The target is the DUF507 domain-containing protein from unclassified Nitrospirota.

Target sequence, numbered from its first residue: MRVSRGFVRHAAQLLVGSLQKKGMIEPPGDPGAVAGAVEKAMIDDLSVEDRLNAEVREILKAYEAEIERGRLDYHTLFSKTKQKLARERNLVL

Starting nanobody, the binder, also numbered sequentially from its first residue: QVQLQESGGGLVQAGGSLRLSCAASGNISSFKLMGWYRQAPGKEREFVAAILKIGVADYADSVKGRFTISRDNAKNTVYLQMNSLKPEDTAVYYCASMTKGYWGQGTQVTVSS

Backbone model:
């Protein structure tokens, strides 16, 4: 399920603030820069799965006629293809 | 035109194993989806297993965990390893290419109790 960029921005700000309050990270000289870096990392991580899903759809598009002819379960093939690509790329999903 | 020829069928006791082979006269690397189907007497042909060119496979629920489909493009061959066979697996097994709609002639598998 996708989340908005605004939601991610707020979550990053809350996370950084919580970590600073607990003493788990040093207060930054520019608090916005730290939150921005966390936001970018979170967006990049979420975007990896979105790009993987899009890639799996493109791969299976090439098999569309065969999947229909064989009456195979598209959802099963999607999941297994995604898992295969994730393993090959050392991704944690 | 491609021809598909199954082999490896036979009589085996329940709990035993068989490995079916499907030799193709053409290069199977151009076929996007290869599969195994089976037909028991008095029943309609049913899906057993399929494998995409990229190596991703799917199985009928009744054979999951017991059967493994694989393909060897260099040998132009698709395999079905059948373990823990049950009398219910008795059928004629057909190799198929869903890319072109080609079917083999079938090989008999009989599992005795």
């Amino acid at each position: 399920m996708r989340v908005s960029r605004g939601f991610v921005r707020h979550a990053a700000q809350l996370l950084v603030g919580s970590l600073q309050k607990k003493g788990m990270i040093e207060p930054p000289g520019d608090p916005g820069a730290v939150a921005g870096a966390v936001e970018k990392a979170m967006i990049d991580d979420l975007s990896v799965e979105d790009r993987l899903n899009a890639e799996v759809r493109e791969i299976l598009k090439a098999y569309e006629a065969e999947i229909e002819r064989g009456r195979l379960d598209y959802h099963t093939l999607f999941s297994k293809t995604k898992q295969k690509l994730a393993r090959e790329r050392n991704l944690v999903l | 035109q491609v021809q598909l020829q199954e082999s490896g069928g036979g009589l085996v006791q329940a709990g035993g194993s068989l490995r079916l082979s499907c030799a193709a006269s053409g290069n199977i690397s151009s076929f996007k989806l290869m599969g195994w189907y089976r037909q028991a007497p008095g029943k309609e042909r049913e899906f057993v297993a399929a494998i995409l060119k990229i190596g991703v496979a799917d199985y009928a629920d009744s054979v999951k965990g017991r059967f493994t489909i694989s393909r060897d493009n260099a040998k132009n061959t698709v395999y079905l390893q059948m373990n823990s066979l049950k009398p219910e697996d008795t059928a004629v097994y057909y190799c198929a290419s869903m890319t072109k709609g080609y079917w083999g002639q079938g090989t008999q598998v009989t599992v005795s109790s």

Every structure here is a computed model of target and binder together, and every outcome is a prediction drawn from such models, not a laboratory measurement.

Problem: The first round alters the starting design with three mutations at once: Lys32Ala and Leu33Pro in CDR1, and Met98Leu in CDR3. Can the binder absorb all three?

Solution: The variant ranks far worse, so the starting design remains the best design so far. There, Lys32 hydrogen-bonds to the backbone of target Ala62 and packs against Tyr63 and Glu66; Leu33 lies against Glu66, Ile67 and Leu72; Met98 touches Glu66 and Gly70, and its backbone bonds to Arg69. The variant cannot be placed reliably on the target. Alanine lacks lysine's charge and length, which may contribute, but the three mutations cannot be separated.

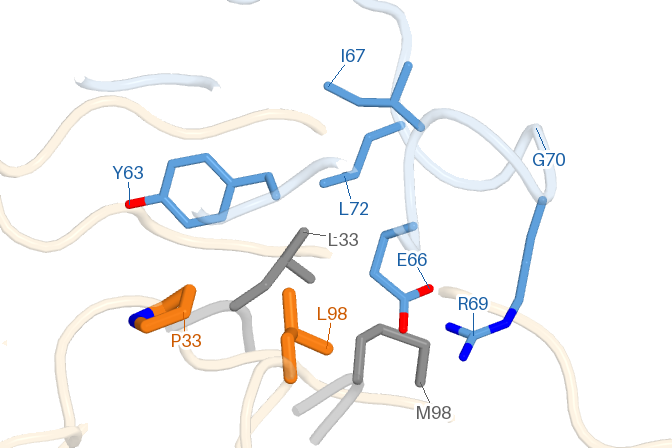
Close-up of Met98Leu and Leu33Pro near target residues Tyr63, Glu66, Ile67, Arg69, Gly70 and Leu72, with old side chains gray, new ones orange and the target blue. Dashes in these pictures mark polar contacts in a single prediction; the text counts only contacts that most of the models share.

Problem: Asp58 sits in CDR2. What does the single mutation Asp58Gln, which swaps a charged side chain for a longer neutral one, do to the starting design?

Solution: It ranks better and becomes the new best design so far. Asp58 packs only against target Thr76. Gln58 keeps that contact, adds Leu72 and Asp73, and its side chain hydrogen-bonds to the backbone of Asp73. The neighbouring Ala57 loses its backbone bond to Lys80. A likely reason for the gain is that glutamine is longer and avoids placing a negative charge near Asp73.

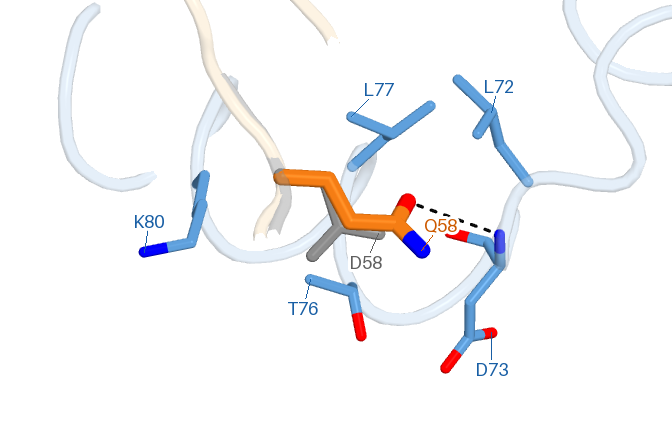
Close-up of Asp58Gln near target residues Leu72, Asp73, Thr76, Leu77 and Lys80.

Problem: In CDR3, Thr99 is small and polar. Does Thr99Arg, which brings in a long, positively charged side chain, help the best design so far?

Solution: No, it ranks worse and is not kept. Thr99 packs against target Glu66 and makes a backbone hydrogen bond to Arg69; Arg99 has only faint contact with either. Glu66 might seem an attractive partner for arginine, but the like charge of Arg69 close by probably counts against it.

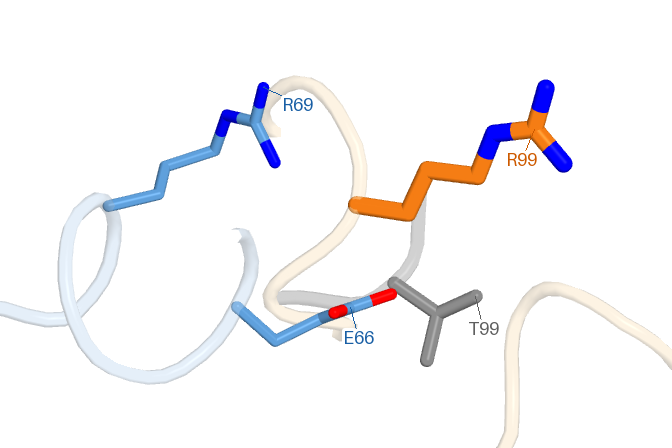
Close-up of Thr99Arg near target residues Glu66 and Arg69.

Problem: Three mutations now arrive together: Leu33Met in CDR1, with Ile54Gln and Gln58Asn in CDR2. Do they improve the best design so far?

Solution: The modelled interface deteriorates badly, and the set is dropped. Some contacts do appear: Met33 exchanges Ile67 for Tyr63, Gln54 packs on Ile59 and Tyr63 and hydrogen-bonds to the latter, and Lys53 gains a backbone bond to Tyr63. Against that, Asn58 loses the bond to Asp73 and nearly all its packing, while Ala50 comes away from Leu72. Asparagine's shorter side chain may be part of the trouble, though the round cannot isolate it.

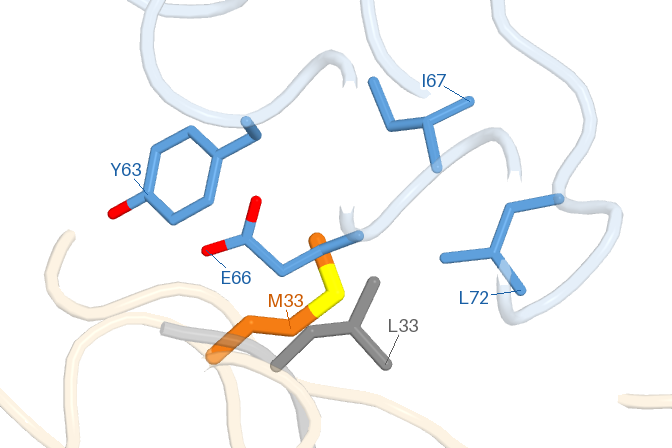
Close-up of Leu33Met near target residues Tyr63, Glu66, Ile67 and Leu72.

Problem: Position 99 in CDR3 returns with a gentler mutation, Thr99Ser. Does losing one methyl group matter?

Solution: The ranking is essentially unchanged, so the best design so far stands. Ser99 retains the backbone hydrogen bond to target Arg69 and meets Glu66 through a hydrogen bond where Thr99 packs. Both residues are small and carry a hydroxyl, which probably explains why they are interchangeable here.

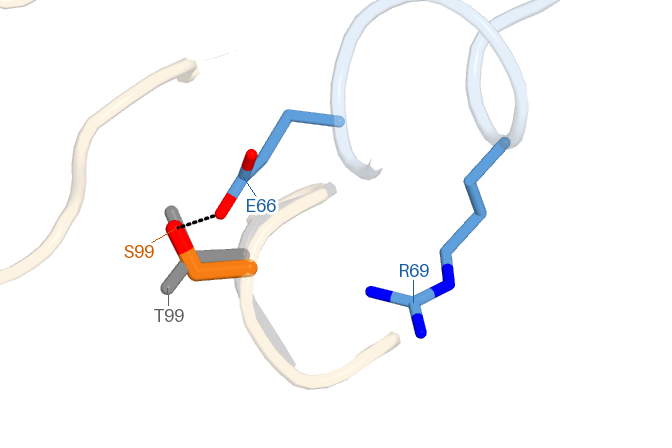
Close-up of Thr99Ser near target residues Glu66 and Arg69.

Problem: Gln58 in CDR2 is now part of the best design so far. Can a much smaller polar residue replace it, as in Gln58Ser?

Solution: This one ranks far worse and is rejected. Gln58 packs on target Leu72, Asp73 and Thr76 and bonds to the backbone of Asp73; with Ser58, the model no longer settles on a dependable binding position. Serine is polar too, so its shorter reach is the likelier weakness.

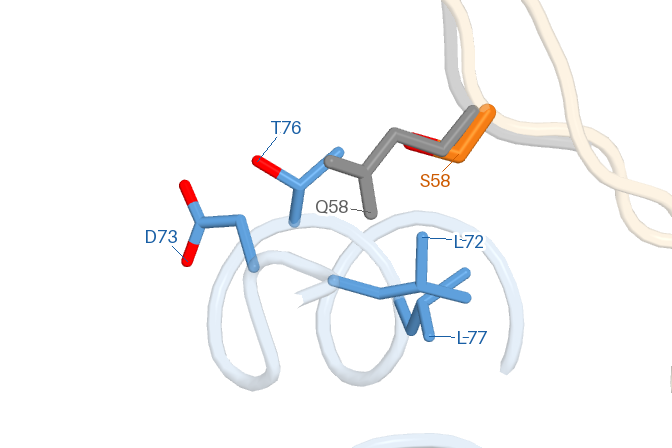
Close-up of Gln58Ser near target residues Leu72, Asp73, Thr76 and Leu77.

Problem: What happens when Leu33 in CDR1 is stripped of its side chain by Leu33Gly?

Solution: The variant is expected to be a far weaker binder, and Leu33 stays. Leucine packs against target Glu66, Ile67 and Leu72, whereas the glycine variant has no trustworthy placement. The loss of a nonpolar side chain that could cover this surface is a reasonable explanation.

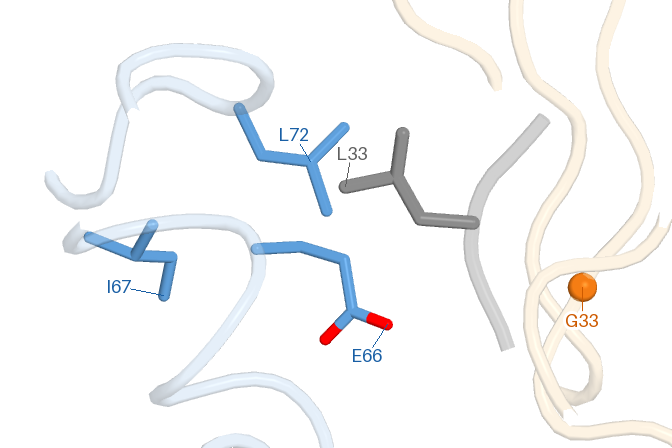
Close-up of Leu33Gly near target residues Glu66, Ile67 and Leu72.

Problem: Leu52Ile, in CDR2, merely rearranges a nonpolar side chain of the same size. Is that harmless to the best design so far?

Solution: Not in the models: it ranks worse, and Leu52 is retained. Ile52 still packs on target Tyr63, and there are small gains nearby, with Lys53 making a backbone bond to Tyr63 and Ile54 reaching Ile59. Yet Lys32 loses its bond to Ala62 and its packing on Tyr63, and Leu33 loses Ile67. Those losses fit the lower rank, but why so mild a swap would cause them is unclear.

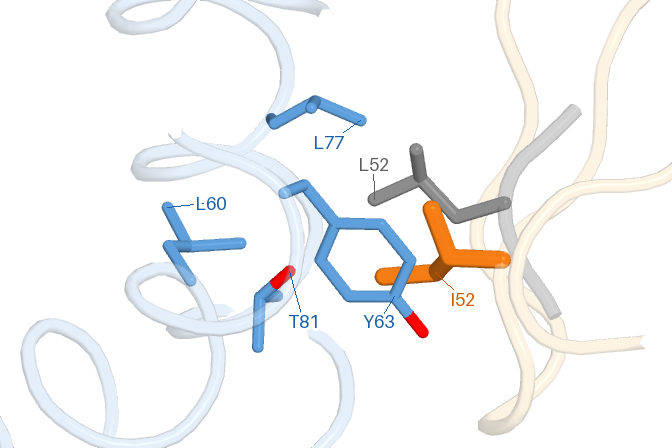
Close-up of Leu52Ile near target residues Leu60, Tyr63, Leu77 and Thr81.

Problem: Position 58 in CDR2 borders nonpolar target surface. Would the greasier Gln58Leu suit it?

Solution: It ranks far lower than the best design so far, which keeps Gln58. Leu58 still packs on target Leu72 and Thr76 and adds Leu77, but it loses Asp73 altogether, including the hydrogen bond to its backbone. Leu33 also drops Ile67. A leucine side chain cannot hydrogen-bond, and the extra nonpolar contact apparently does not compensate.

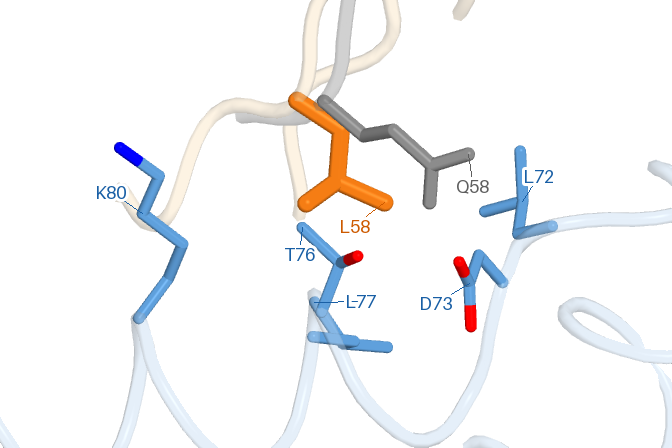
Close-up of Gln58Leu near target residues Leu72, Asp73, Thr76, Leu77 and Lys80.

Problem: Can Leu52 in CDR2 give way to a long, charged residue through Leu52Arg?

Solution: The modelled interface deteriorates greatly, and the mutation is discarded. Leu52 packs on target Tyr63, while the arginine variant yields no pose worth trusting. A positive charge is probably a poor replacement for a nonpolar side chain in this setting.

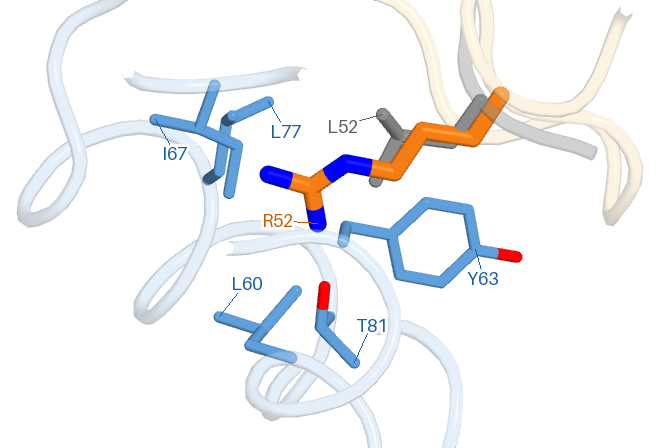
Close-up of Leu52Arg, laid onto the earlier design's pose, near target residues Leu60, Tyr63, Ile67, Leu77 and Thr81.

Problem: Ile54 also belongs to CDR2. What does the smaller, more polar side chain of Ile54Thr do?

Solution: It ranks worse, leaving the best design so far in place. Ile54 makes only marginal contact with target Ile59, Tyr63, Thr81 and Lys84; Thr54 touches just Tyr63 and Lys84, equally lightly. Reduced nonpolar surface may play a part, but contacts this faint explain little.

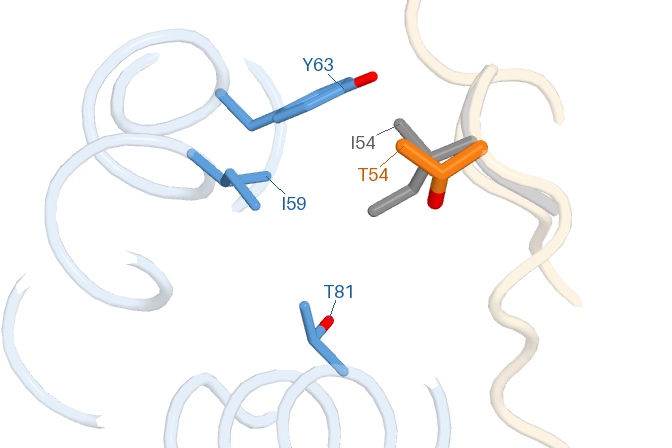
Close-up of Ile54Thr near target residues Ile59, Tyr63 and Thr81.

Problem: Three nonpolar swaps in CDR1 are made together: Ile28Leu, Phe31Ile and Leu33Val. What is their joint effect on the best design so far?

Solution: The trio ranks far better and becomes the new best design so far. Residues 28 and 31 have no steady contact with the target before or after. Val33 gives up Ile67 and Leu72 but packs on Tyr63 as well as Glu66, and Met98 now reaches Leu72. The smaller valine may let the surface fit together differently, but credit belongs to the set, and the contacts alone do not account for so large a gain.

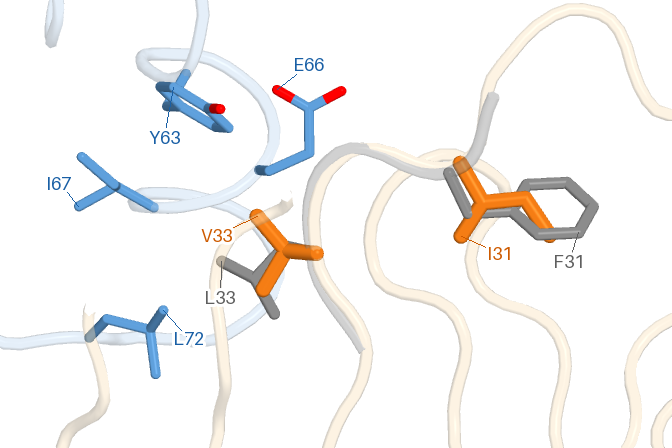
Close-up of Leu33Val and Phe31Ile near target residues Tyr63, Glu66, Ile67 and Leu72.

Problem: Does adding a hydroxyl at CDR2 position 57, by Ala57Ser, change anything?

Solution: The ranking hardly moves, and Ala57 is kept. Alanine only grazes target Lys80; serine grazes Lys80 and Leu77. Both side chains are small and lightly engaged, so a neutral result is unsurprising.

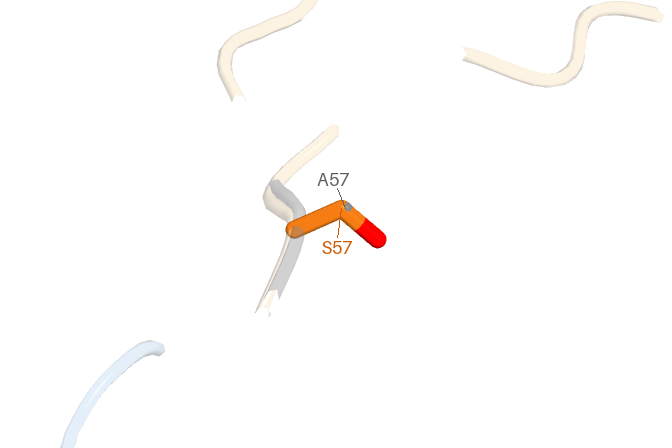
Close-up of Ala57Ser, with no target residue close enough to be drawn.

Problem: The next round combines Ile54Pro and Val56Ala in CDR2 with Gly101Asp in CDR3. Does the best design so far tolerate them?

Solution: The combination is expected to be a far weaker binder and goes no further. In the current best, Ile54 packs on target Tyr63 and makes a backbone hydrogen bond to it; Pro54 keeps only the packing. Ala56 still covers Lys80 and Thr81, Asp101 loses a faint touch on Arg69, and Met98 loses Gly70. The missing backbone bond may matter, but no single mutation can be blamed.

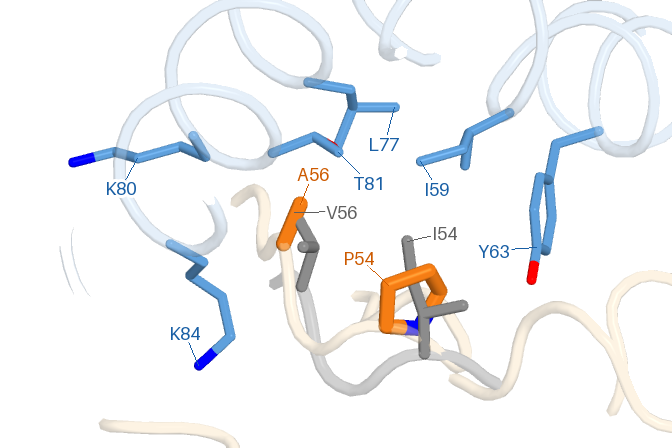
Close-up of Val56Ala and Ile54Pro near target residues Ile59, Tyr63, Leu77, Lys80, Thr81 and Lys84.

Problem: Gly101 in CDR3 is now changed alone, and minimally, by Gly101Ala. Is there any effect?

Solution: It ranks about level, so the best design so far is unchanged. Glycine and alanine alike make only slight contact with target Arg69, and one added methyl group seems to matter little at this spot.

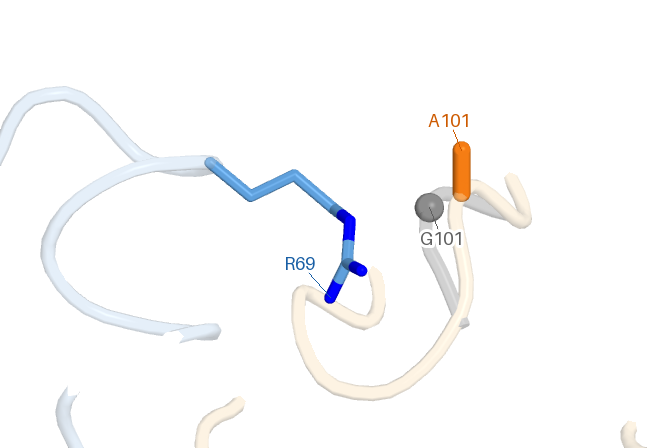
Close-up of Gly101Ala near target residue Arg69.

Problem: Thr99Ser in CDR3 is tried again, this time with the altered CDR1 in place. Does the new background change the answer?

Solution: Once more there is no real difference in rank, and Thr99 remains. Both residues hydrogen-bond to target Glu66 and pack on it; Ser99 adds a backbone bond to Arg69 without a visible benefit. The shared small size and hydroxyl again offer a sensible explanation.

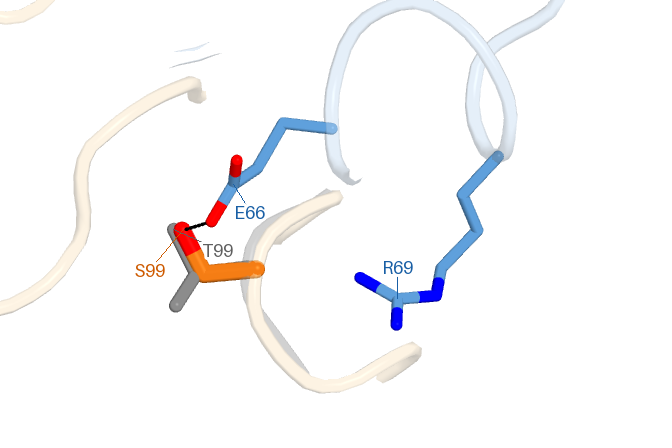
Close-up of Thr99Ser near target residues Glu66 and Arg69.

Problem: Three larger side chains come in together: Lys32Arg in CDR1, Leu52Tyr in CDR2 and Gly101Arg in CDR3. Do they strengthen the best design so far?

Solution: They rank far worse and are not adopted, even though contacts increase. Arg32 keeps lysine's contacts and adds a salt bridge with target Glu66; Tyr52 retains Tyr63 and Leu77 and gains Leu72. Arg101, however, packs against Arg69, a residue of like charge, and Met98 loses Leu72. Charge repulsion may contribute, but the effects cannot be untangled.

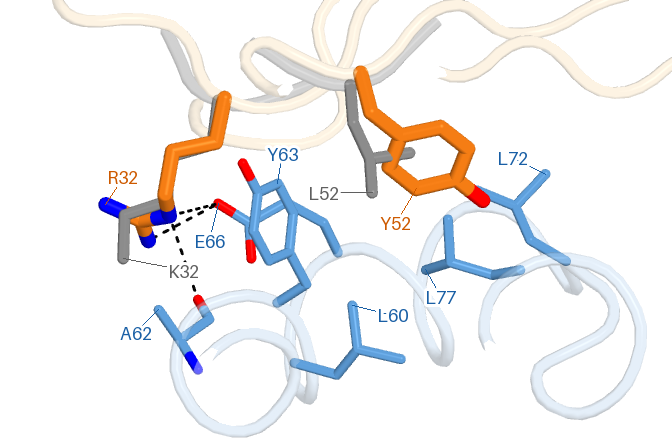
Close-up of Lys32Arg and Leu52Tyr near target residues Leu60, Ala62, Tyr63, Glu66, Leu72 and Leu77.

The overall best design is the one carrying Asp58Gln, Ile28Leu, Phe31Ile and Leu33Val. It ranks far better than the starting nanobody, and its modelled interface is held with moderate confidence.

Best design sequence: QVQLQESGGGLVQAGGSLRLSCAASGNLSSIKVMGWYRQAPGKEREFVAAILKIGVAQYADSVKGRFTISRDNAKNTVYLQMNSLKPEDTAVYYCASMTKGYWGQGTQVTVSS

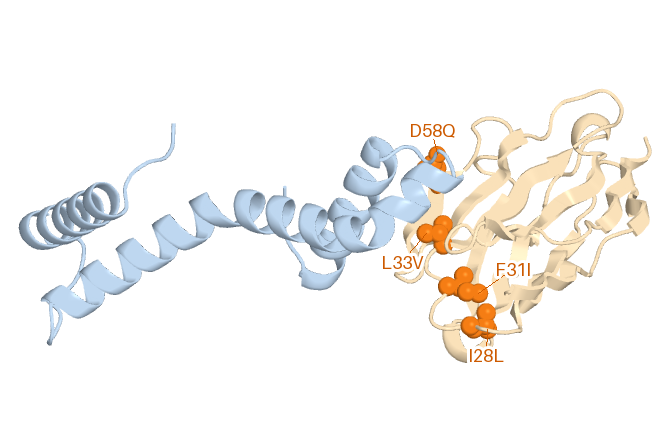
The whole final complex, with the target pale blue, the binder pale orange and the side chains that differ from the start shown as orange spheres.

What the predictions favor is a binder that covers the nonpolar and aromatic surface around target Tyr63, Leu72 and Leu77 while meeting the polar groups beside it. Position 58 gives the clearest lesson: glutamine, long and neutral but able to hydrogen-bond, outranks aspartate, serine and leucine in single swaps. Position 52 favors leucine; isoleucine ranks worse and arginine far worse, while tyrosine was tested only in company. At 33, a nonpolar side chain seems necessary, since glycine fails; valine looks suitable, though its benefit is tied to the changes at 28 and 31. Position 54 prefers isoleucine to threonine. Position 99 accepts threonine or serine, small residues with a hydroxyl, but not arginine beside Arg69. Positions 57 and 101 tolerate a small change without reward. Lys32 and Met98 make many of the modelled contacts and are worth preserving, although their replacements were never tested alone. The main things to avoid are shortening residue 58, putting charge at 52, and adding positive charge near Arg69.